Interviewer: A binder must repay the cost of stripping water from a patch of helices, strands and loops, here on a Staphylococcus TIGR01741 family protein. Which side chains can do that?

The target is: MTFEEKLSQMYNKIASEISGMIPVEWEQVFTIAYVTDQAGEVIFNYTKPGSDELNYYSDIPKDCNVSKDIFKNSWYKVYRMFEELRETFKEEELEPWTSCEFDFTRDGKLNVSFDYIDWVNSEFG

The starting nanobody is: QVQLQESGGGLVQAGGSLRLSCKASGITLREFIVTWYRQAPGKERELVALIFPLGTTYTVDSVKGRFTISRDNVQNTVYLEMNNLKPEDTAVYYCNARSPSTRADYWGQGTQVTVSS

This is the structural model for those sequences.
Amino acid sequence: MTFEEKLSQMYNKIASEISGMIPVEWEQVFTIAYVTDQAGEVIFNYTKPGSDELNYYSDIPKDCNVSKDIFKNSWYKVYRMFEELRETFKEEELEPWTSCEFDFTRDGKLNVSFDYIDWVNSEFG
Amino acid sequence: QVQLQESGGGLVQAGGSLRLSCKASGITLREFIVTWYRQAPGKERELVALIFPLGTTYTVDSVKGRFTISRDNVQNTVYLEMNNLKPEDTAVYYCNARSPSTRADYWGQGTQVTVSS
Repeated sequence: MTFEEKLSQMYNKIASEISGMIPVEWEQVFTIAYVTDQAGEVIFNYTKPGSDELNYYSDIPKDCNVSKDIFKNSWYKVYRMFEELRETFKEEELEPWTSCEFDFTRDGKLNVSFDYIDWVNSEFG
Repeated sequence: QVQLQESGGGLVQAGGSLRLSCKASGITLREFIVTWYRQAPGKERELVALIFPLGTTYTVDSVKGRFTISRDNVQNTVYLEMNNLKPEDTAVYYCNARSPSTRADYWGQGTQVTVSS
């Protein structure tokens, strides 16, 4: 399996897991994952069909009547998937990214990009 | 119009405590990654602590156990609680907010912290 084929499979699984955490109709999902050796976070916001208004992932348990425990478990699964994605870069001896933009639409369009800013040990100057 | 306003700096004796505030207007900080940086005279700006929208935090080793970052989304404010201050903590402290969705990047003007021996 090529590196590109492995990435494509991982992207599809990530999109599937994130979309499964949104229990209402949605049109676009905007995701960013921050992964470092010391810390990390995954944030995703979505739009509903016919609206550009952003709905925050952290409001899903309250707004959609979803168990906080179930939501947290799903979130950890998504975060682990981004950790695995970053580990795949290390296994290929590529520089490990520190943030990943992961945006997708209901109709299957996907935009993925990586950034290498050291959020934990950044220096500006 | 977006503004970040740091406050709570000042002169303090070594071993003392201060709490810095970064209050935002024109944006809602709950969706931002908020980072405190500091810059001492003649030195490069360095990251001190950061907090993610869901509350995950990181604090650099040199201040771990002494400094705590937190957020209050109701007050639209991020705090840096600084305890057991040392002269080496003397610096201008800056608040930075970065949006994960829009990629916007905002900076405050800074607040001076001076720790006397």

Designer: Every structure and binding effect here is computed, with nothing measured experimentally. Numbering runs sequentially along each chain, without an antibody scheme.

Interviewer: Does the binder's R98->D + S101->Y variant bind more or less avidly than the start?

Designer: Less avidly, by prediction. Neither this CDR3 variant nor the start has a reliable placement, so contacts cannot explain why.

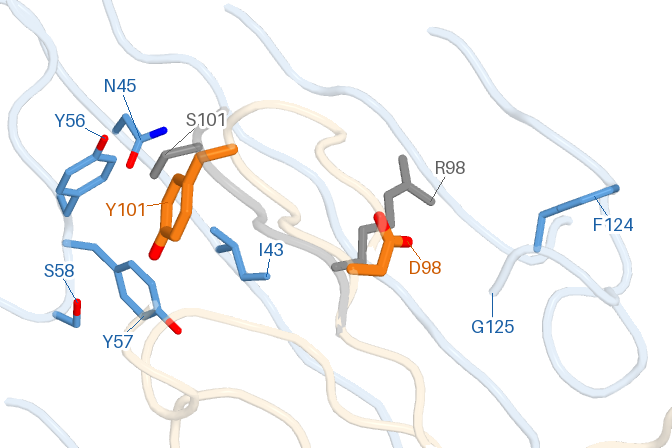
R98->D + S101->Y near target Y56 and F124, with the old binder overlaid on the new pose, old side chains gray, new ones orange and target residues blue. Here and below, any dashes link polar atoms that lie close in one sampled model; a bond that most other predictions lack is treated as absent in the text.

Interviewer: Could L54->W + Y58->N in CDR2 tighten the hold?

Designer: No, the predicted hold is looser. The placement stays too uncertain to interpret, and the start remains the current lead.

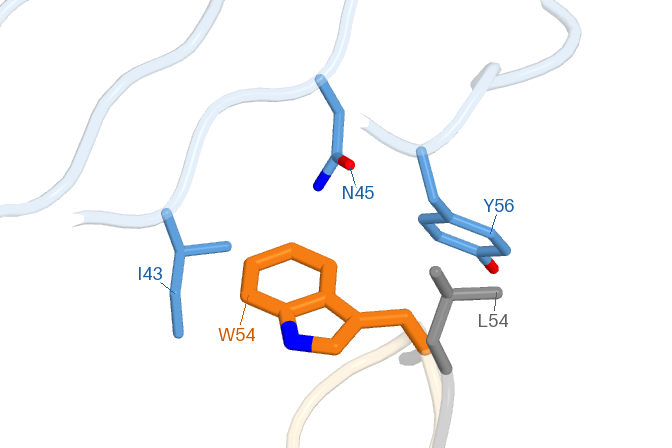
L54->W near target I43, N45 and Y56, with the old binder overlaid on the new pose.

Interviewer: What happens to affinity with E31->H?

Designer: Predicted affinity rises sharply, making this the current lead. A well-defined pose appears, with H31 in CDR1 against target Y56. Target D59 is nearby, so removing glutamate plausibly relieves repulsion.

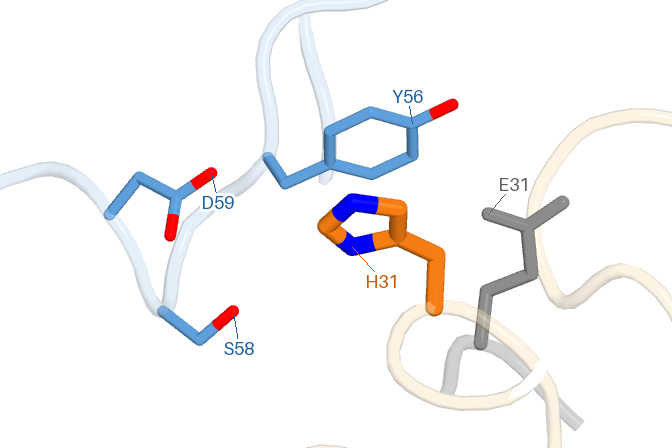
E31->H beside target Y56, S58 and D59.

Interviewer: Does H31->E + D105->S improve complementarity?

Designer: No, modelled binding worsens greatly, and the pose becomes uncertain. Binder D105 has no consistent contact to lose, and restoring the acid near target Y56 and D59 probably suffices to explain the drop.

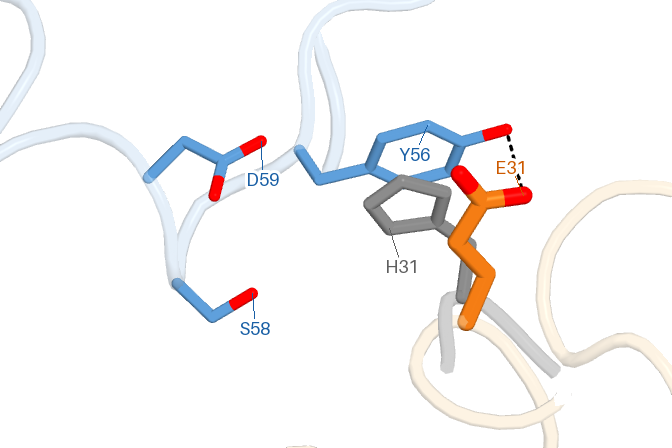
H31->E beside target Y56, S58 and D59.

Interviewer: Is binding more or less avid with P53->S + R103->K?

Designer: Far less avid, as predicted from a variant with no settled pose. In the current lead, P53 meets target I43, while R103 forms salt bridges with target E101 and D103 and a hydrogen bond to the target's T31 backbone. Serine is less hydrophobic and lysine lacks arginine's bonding geometry, so either could be responsible.

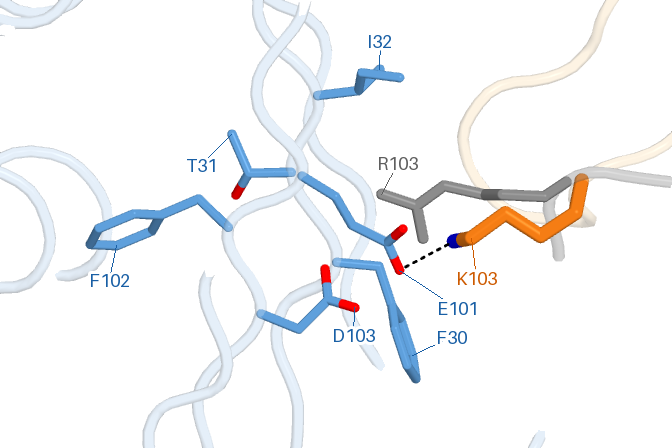
R103->K near target T31, E101 and D103.

Interviewer: Could R98->Y + S101->T give a tighter hold?

Designer: Yes, a tighter predicted hold, and both CDR3 replacements carry forward. Where R98 only grazes target Y34 and E101, tyrosine lies against target F124 and G125. T101 keeps serine's contacts with target F30 and L54 and its hydrogen bond to target N45.

Elsewhere, binder H31 gains a hydrogen bond to target D59 and binder R45 a salt bridge to target E123, while binder Y37 and R103 lose some contacts. Aromatic packing may drive the gain, but neither replacement is tested alone.

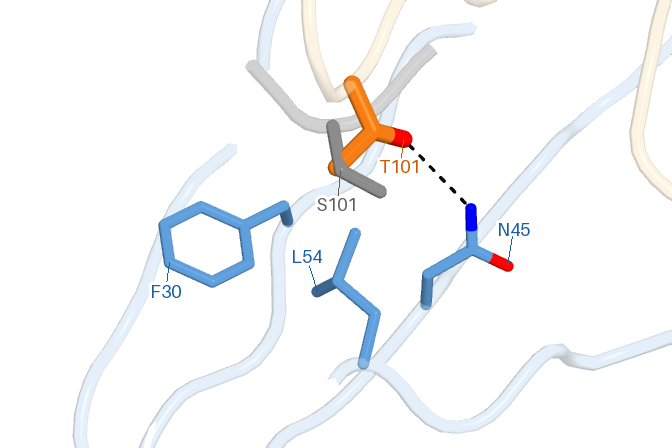
S101->T beside target F30, N45 and L54.

Interviewer: How does affinity respond to T56->R + P100->Y?

Designer: Computed affinity falls steeply, leaving no dependable pose. The original T56 hydrogen-bonds to target E41, and P100 nestles against target I32, Y34 and I43. Either larger side chain might crowd its site.

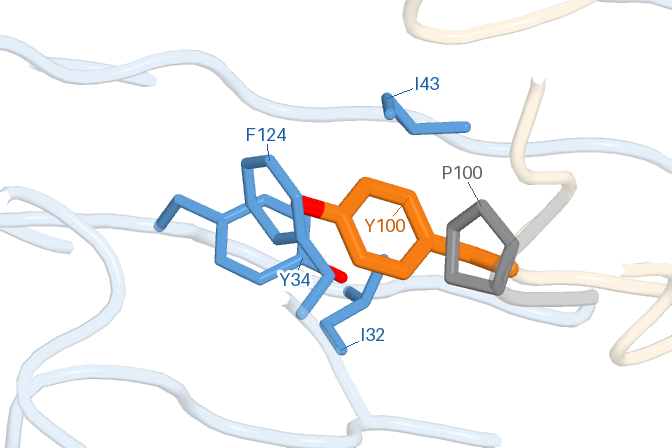
P100->Y near target I32, Y34 and I43, with the variant overlaid on the earlier pose.

Interviewer: Does the binder's L54->A improve the fit?

Designer: No, predicted binding is much worse. Leucine contacts target Y57, S58, F71 and W75, whereas alanine only brushes target E41 and Y57, presumably leaving that aromatic patch unfilled. Binder R30 also comes near the like-charged target K62.

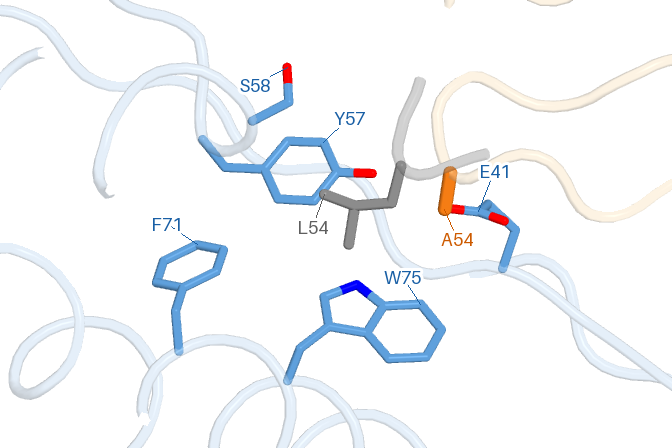
L54->A beside target Y57, F71 and W75.

Interviewer: Does S99->N + D105->N bind more or less avidly?

Designer: More avidly in the prediction, and it becomes the current lead. Neither original residue has a lasting contact. Now N99 hydrogen-bonds to target Y56, N105 skims target F124, and binder R30 gains a backbone hydrogen bond to target S58. The new bonds or the reduced negative charge could each help.

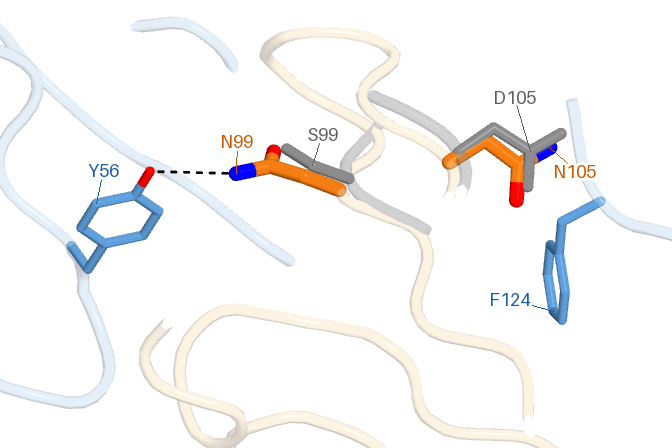
S99->N + D105->N beside target Y56 and F124.

Interviewer: Could F52->R strengthen the hold?

Designer: No, the expected hold is far looser, and the placement is unclear. Phenylalanine rests against target G40, E41 and W119. Its ring apparently matters more than offering that acid a positive partner.

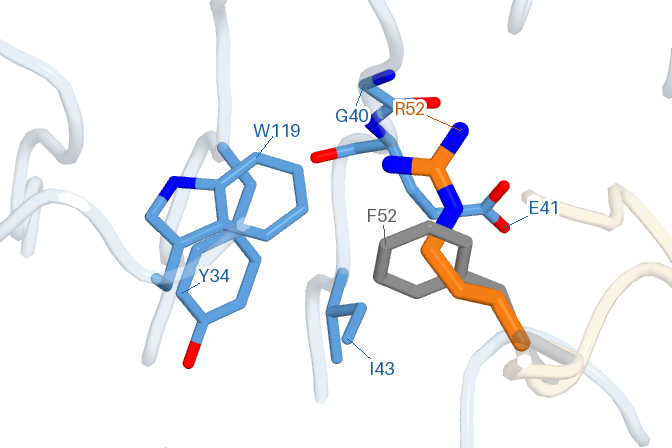
F52->R near target G40, E41 and W119, with the variant overlaid on the earlier pose.

Interviewer: What does R30->H + P53->W do to affinity?

Designer: Predicted affinity drops sharply. H30 loses arginine's salt bridge to target D59 and backbone bond to target S58. W53 keeps proline's contacts with target I43 and Y57 and adds N45 and Y56, so broader contact need not mean a better design.

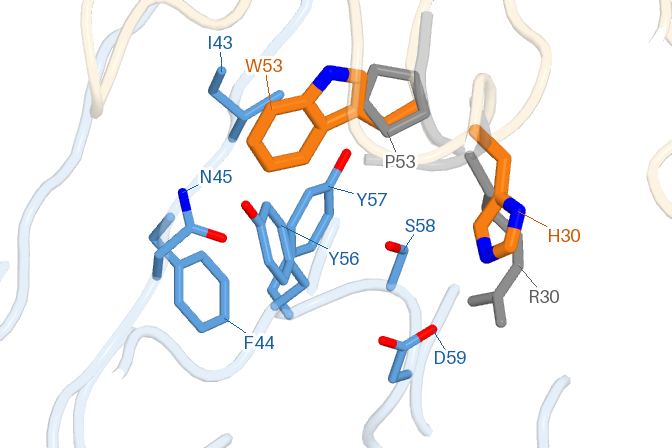
R30->H + P53->W near target I43, Y57, S58 and D59.

Interviewer: Does I33->R + N105->F improve complementarity?

Designer: No, computed binding worsens greatly, with no trustworthy pose. I33 sits among target Y34, I43 and F124, where burying a charge is probably costly. N105 is peripheral, though its replacement may contribute.

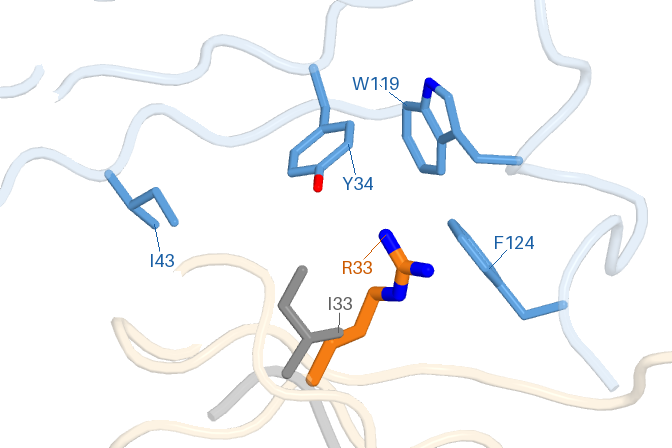
I33->R near target Y34, I43 and F124.

Interviewer: Is F52->R + P100->M more or less avid?

Designer: Far less avid in the model, and its placement is unresolved. F52->R alone does similar harm, so methionine's effect at proline's site by target I32, Y34 and I43 is unknown.

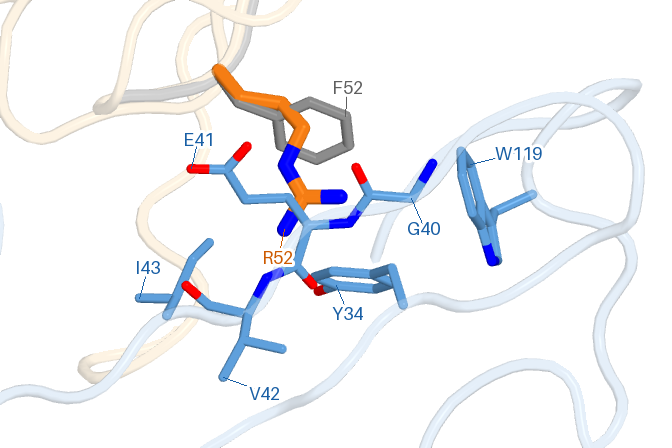
F52->R near target Y34, E41 and W119, with the variant overlaid on the earlier pose.

Interviewer: Could L50->F + N99->H tighten the hold?

Designer: No, the predicted hold stays similar, so the current lead stands. F50 adds target A39 and W119 to leucine's F124 contact, and H99 keeps the bond to target Y56 while leaning against it. Binder R30 loses its backbone bond, so gains and losses may cancel.

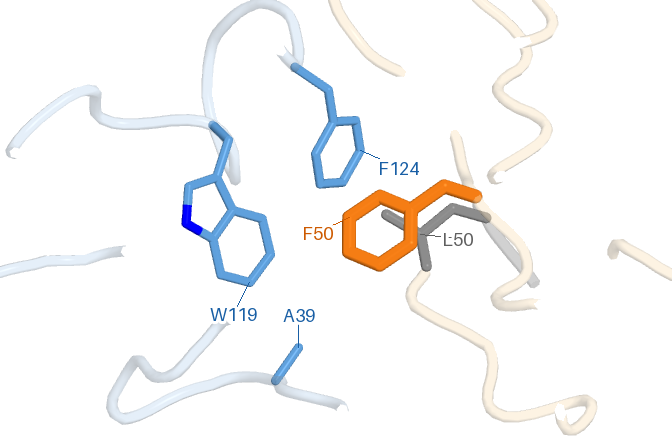
L50->F beside target A39, W119 and F124.

Interviewer: What happens to affinity with H31->K?

Designer: Modelled affinity falls. Lysine still meets target Y56, but histidine's hydrogen bond to target D59 disappears, as does binder R30's backbone bond. Shape and bonding geometry seem to count for more here than positive charge.

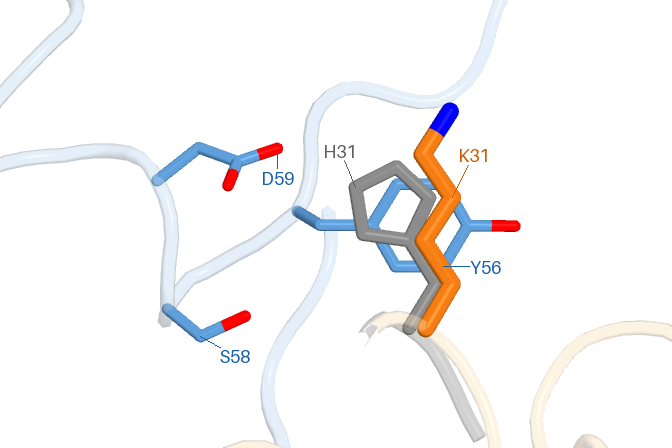
H31->K beside target Y56, S58 and D59.

Interviewer: Does Y98->E improve the fit?

Designer: No, predicted binding is far worse, and the pose becomes doubtful. Glutamate removes the ring lying against target F124 and G125 and brings negative charge toward an acidic target. Both probably hurt.

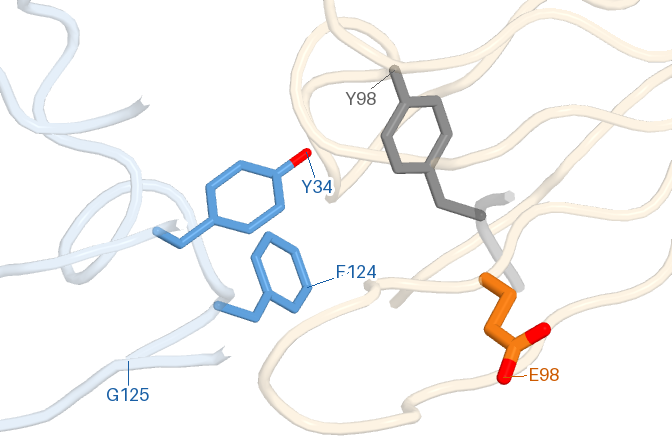
Y98->E near target Y34, F124 and G125.

Interviewer: Does P53->M + L54->E bind more or less avidly?

Designer: Much less avidly, by prediction. M53 retains proline's partners, but E54 keeps only target Y57, losing S58, F71 and W75. Binder F52 and P100 also lose contacts. The resemblance to L54->A points to the missing leucine, without clearing methionine.

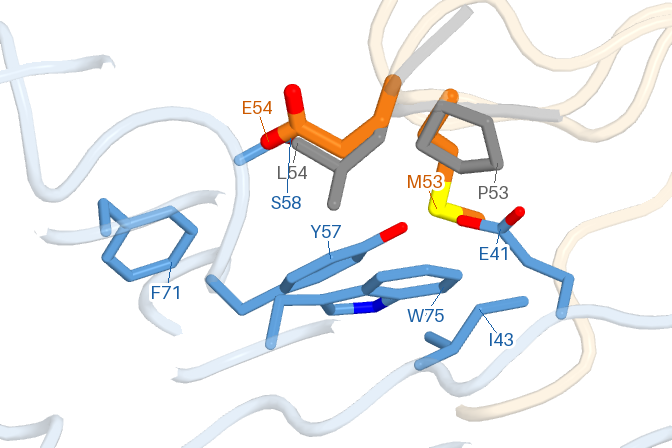
P53->M + L54->E near target I43, Y57, F71 and W75.

Interviewer: Which design is best overall?

Designer: The one carrying E31->H + R98->Y + S99->N + S101->T + D105->N, predicted to bind far better than the start through a confidently modelled interface.

Its sequence is: QVQLQESGGGLVQAGGSLRLSCKASGITLRHFIVTWYRQAPGKERELVALIFPLGTTYTVDSVKGRFTISRDNVQNTVYLEMNNLKPEDTAVYYCNAYNPTTRANYWGQGTQVTVSS

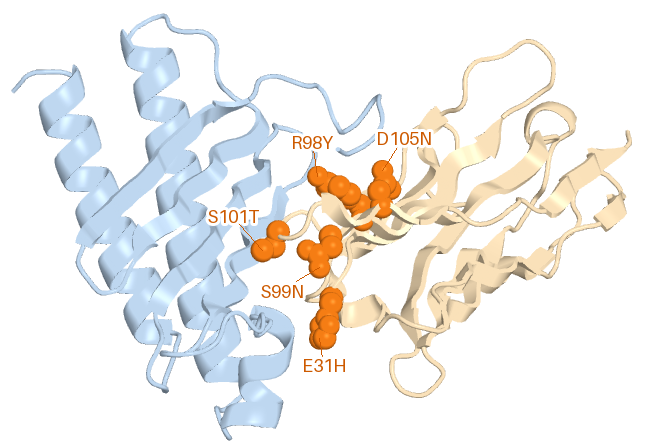
The final complex, with the target pale blue, the binder pale orange and side chains differing from the start as orange spheres.

Interviewer: What does this target want from a binder?

Designer: The predictions favor a hydrophobic centre: binder L54 against target F71 and W75, binder F52 against target W119, and binder Y98 against target F124. They also favor keeping the compact, nonpolar I33, P53 and P100 around target I43, though that evidence comes from paired replacements.

Around this centre they favor well-placed polar partners, most clearly binder H31 at target Y56 and D59. Less directly supported are binder R30 and R103 for target D59 and E101, and binder T56, N99 and T101 for hydrogen bonds to target E41, Y56 and N45, respectively.

They disfavor acids at binder positions 31 and 98, shrinking the leucine at 54, and charges within the hydrophobic centre. Even beside a target acid, a positive side chain is predicted to do worse when it displaces a ring that already fits.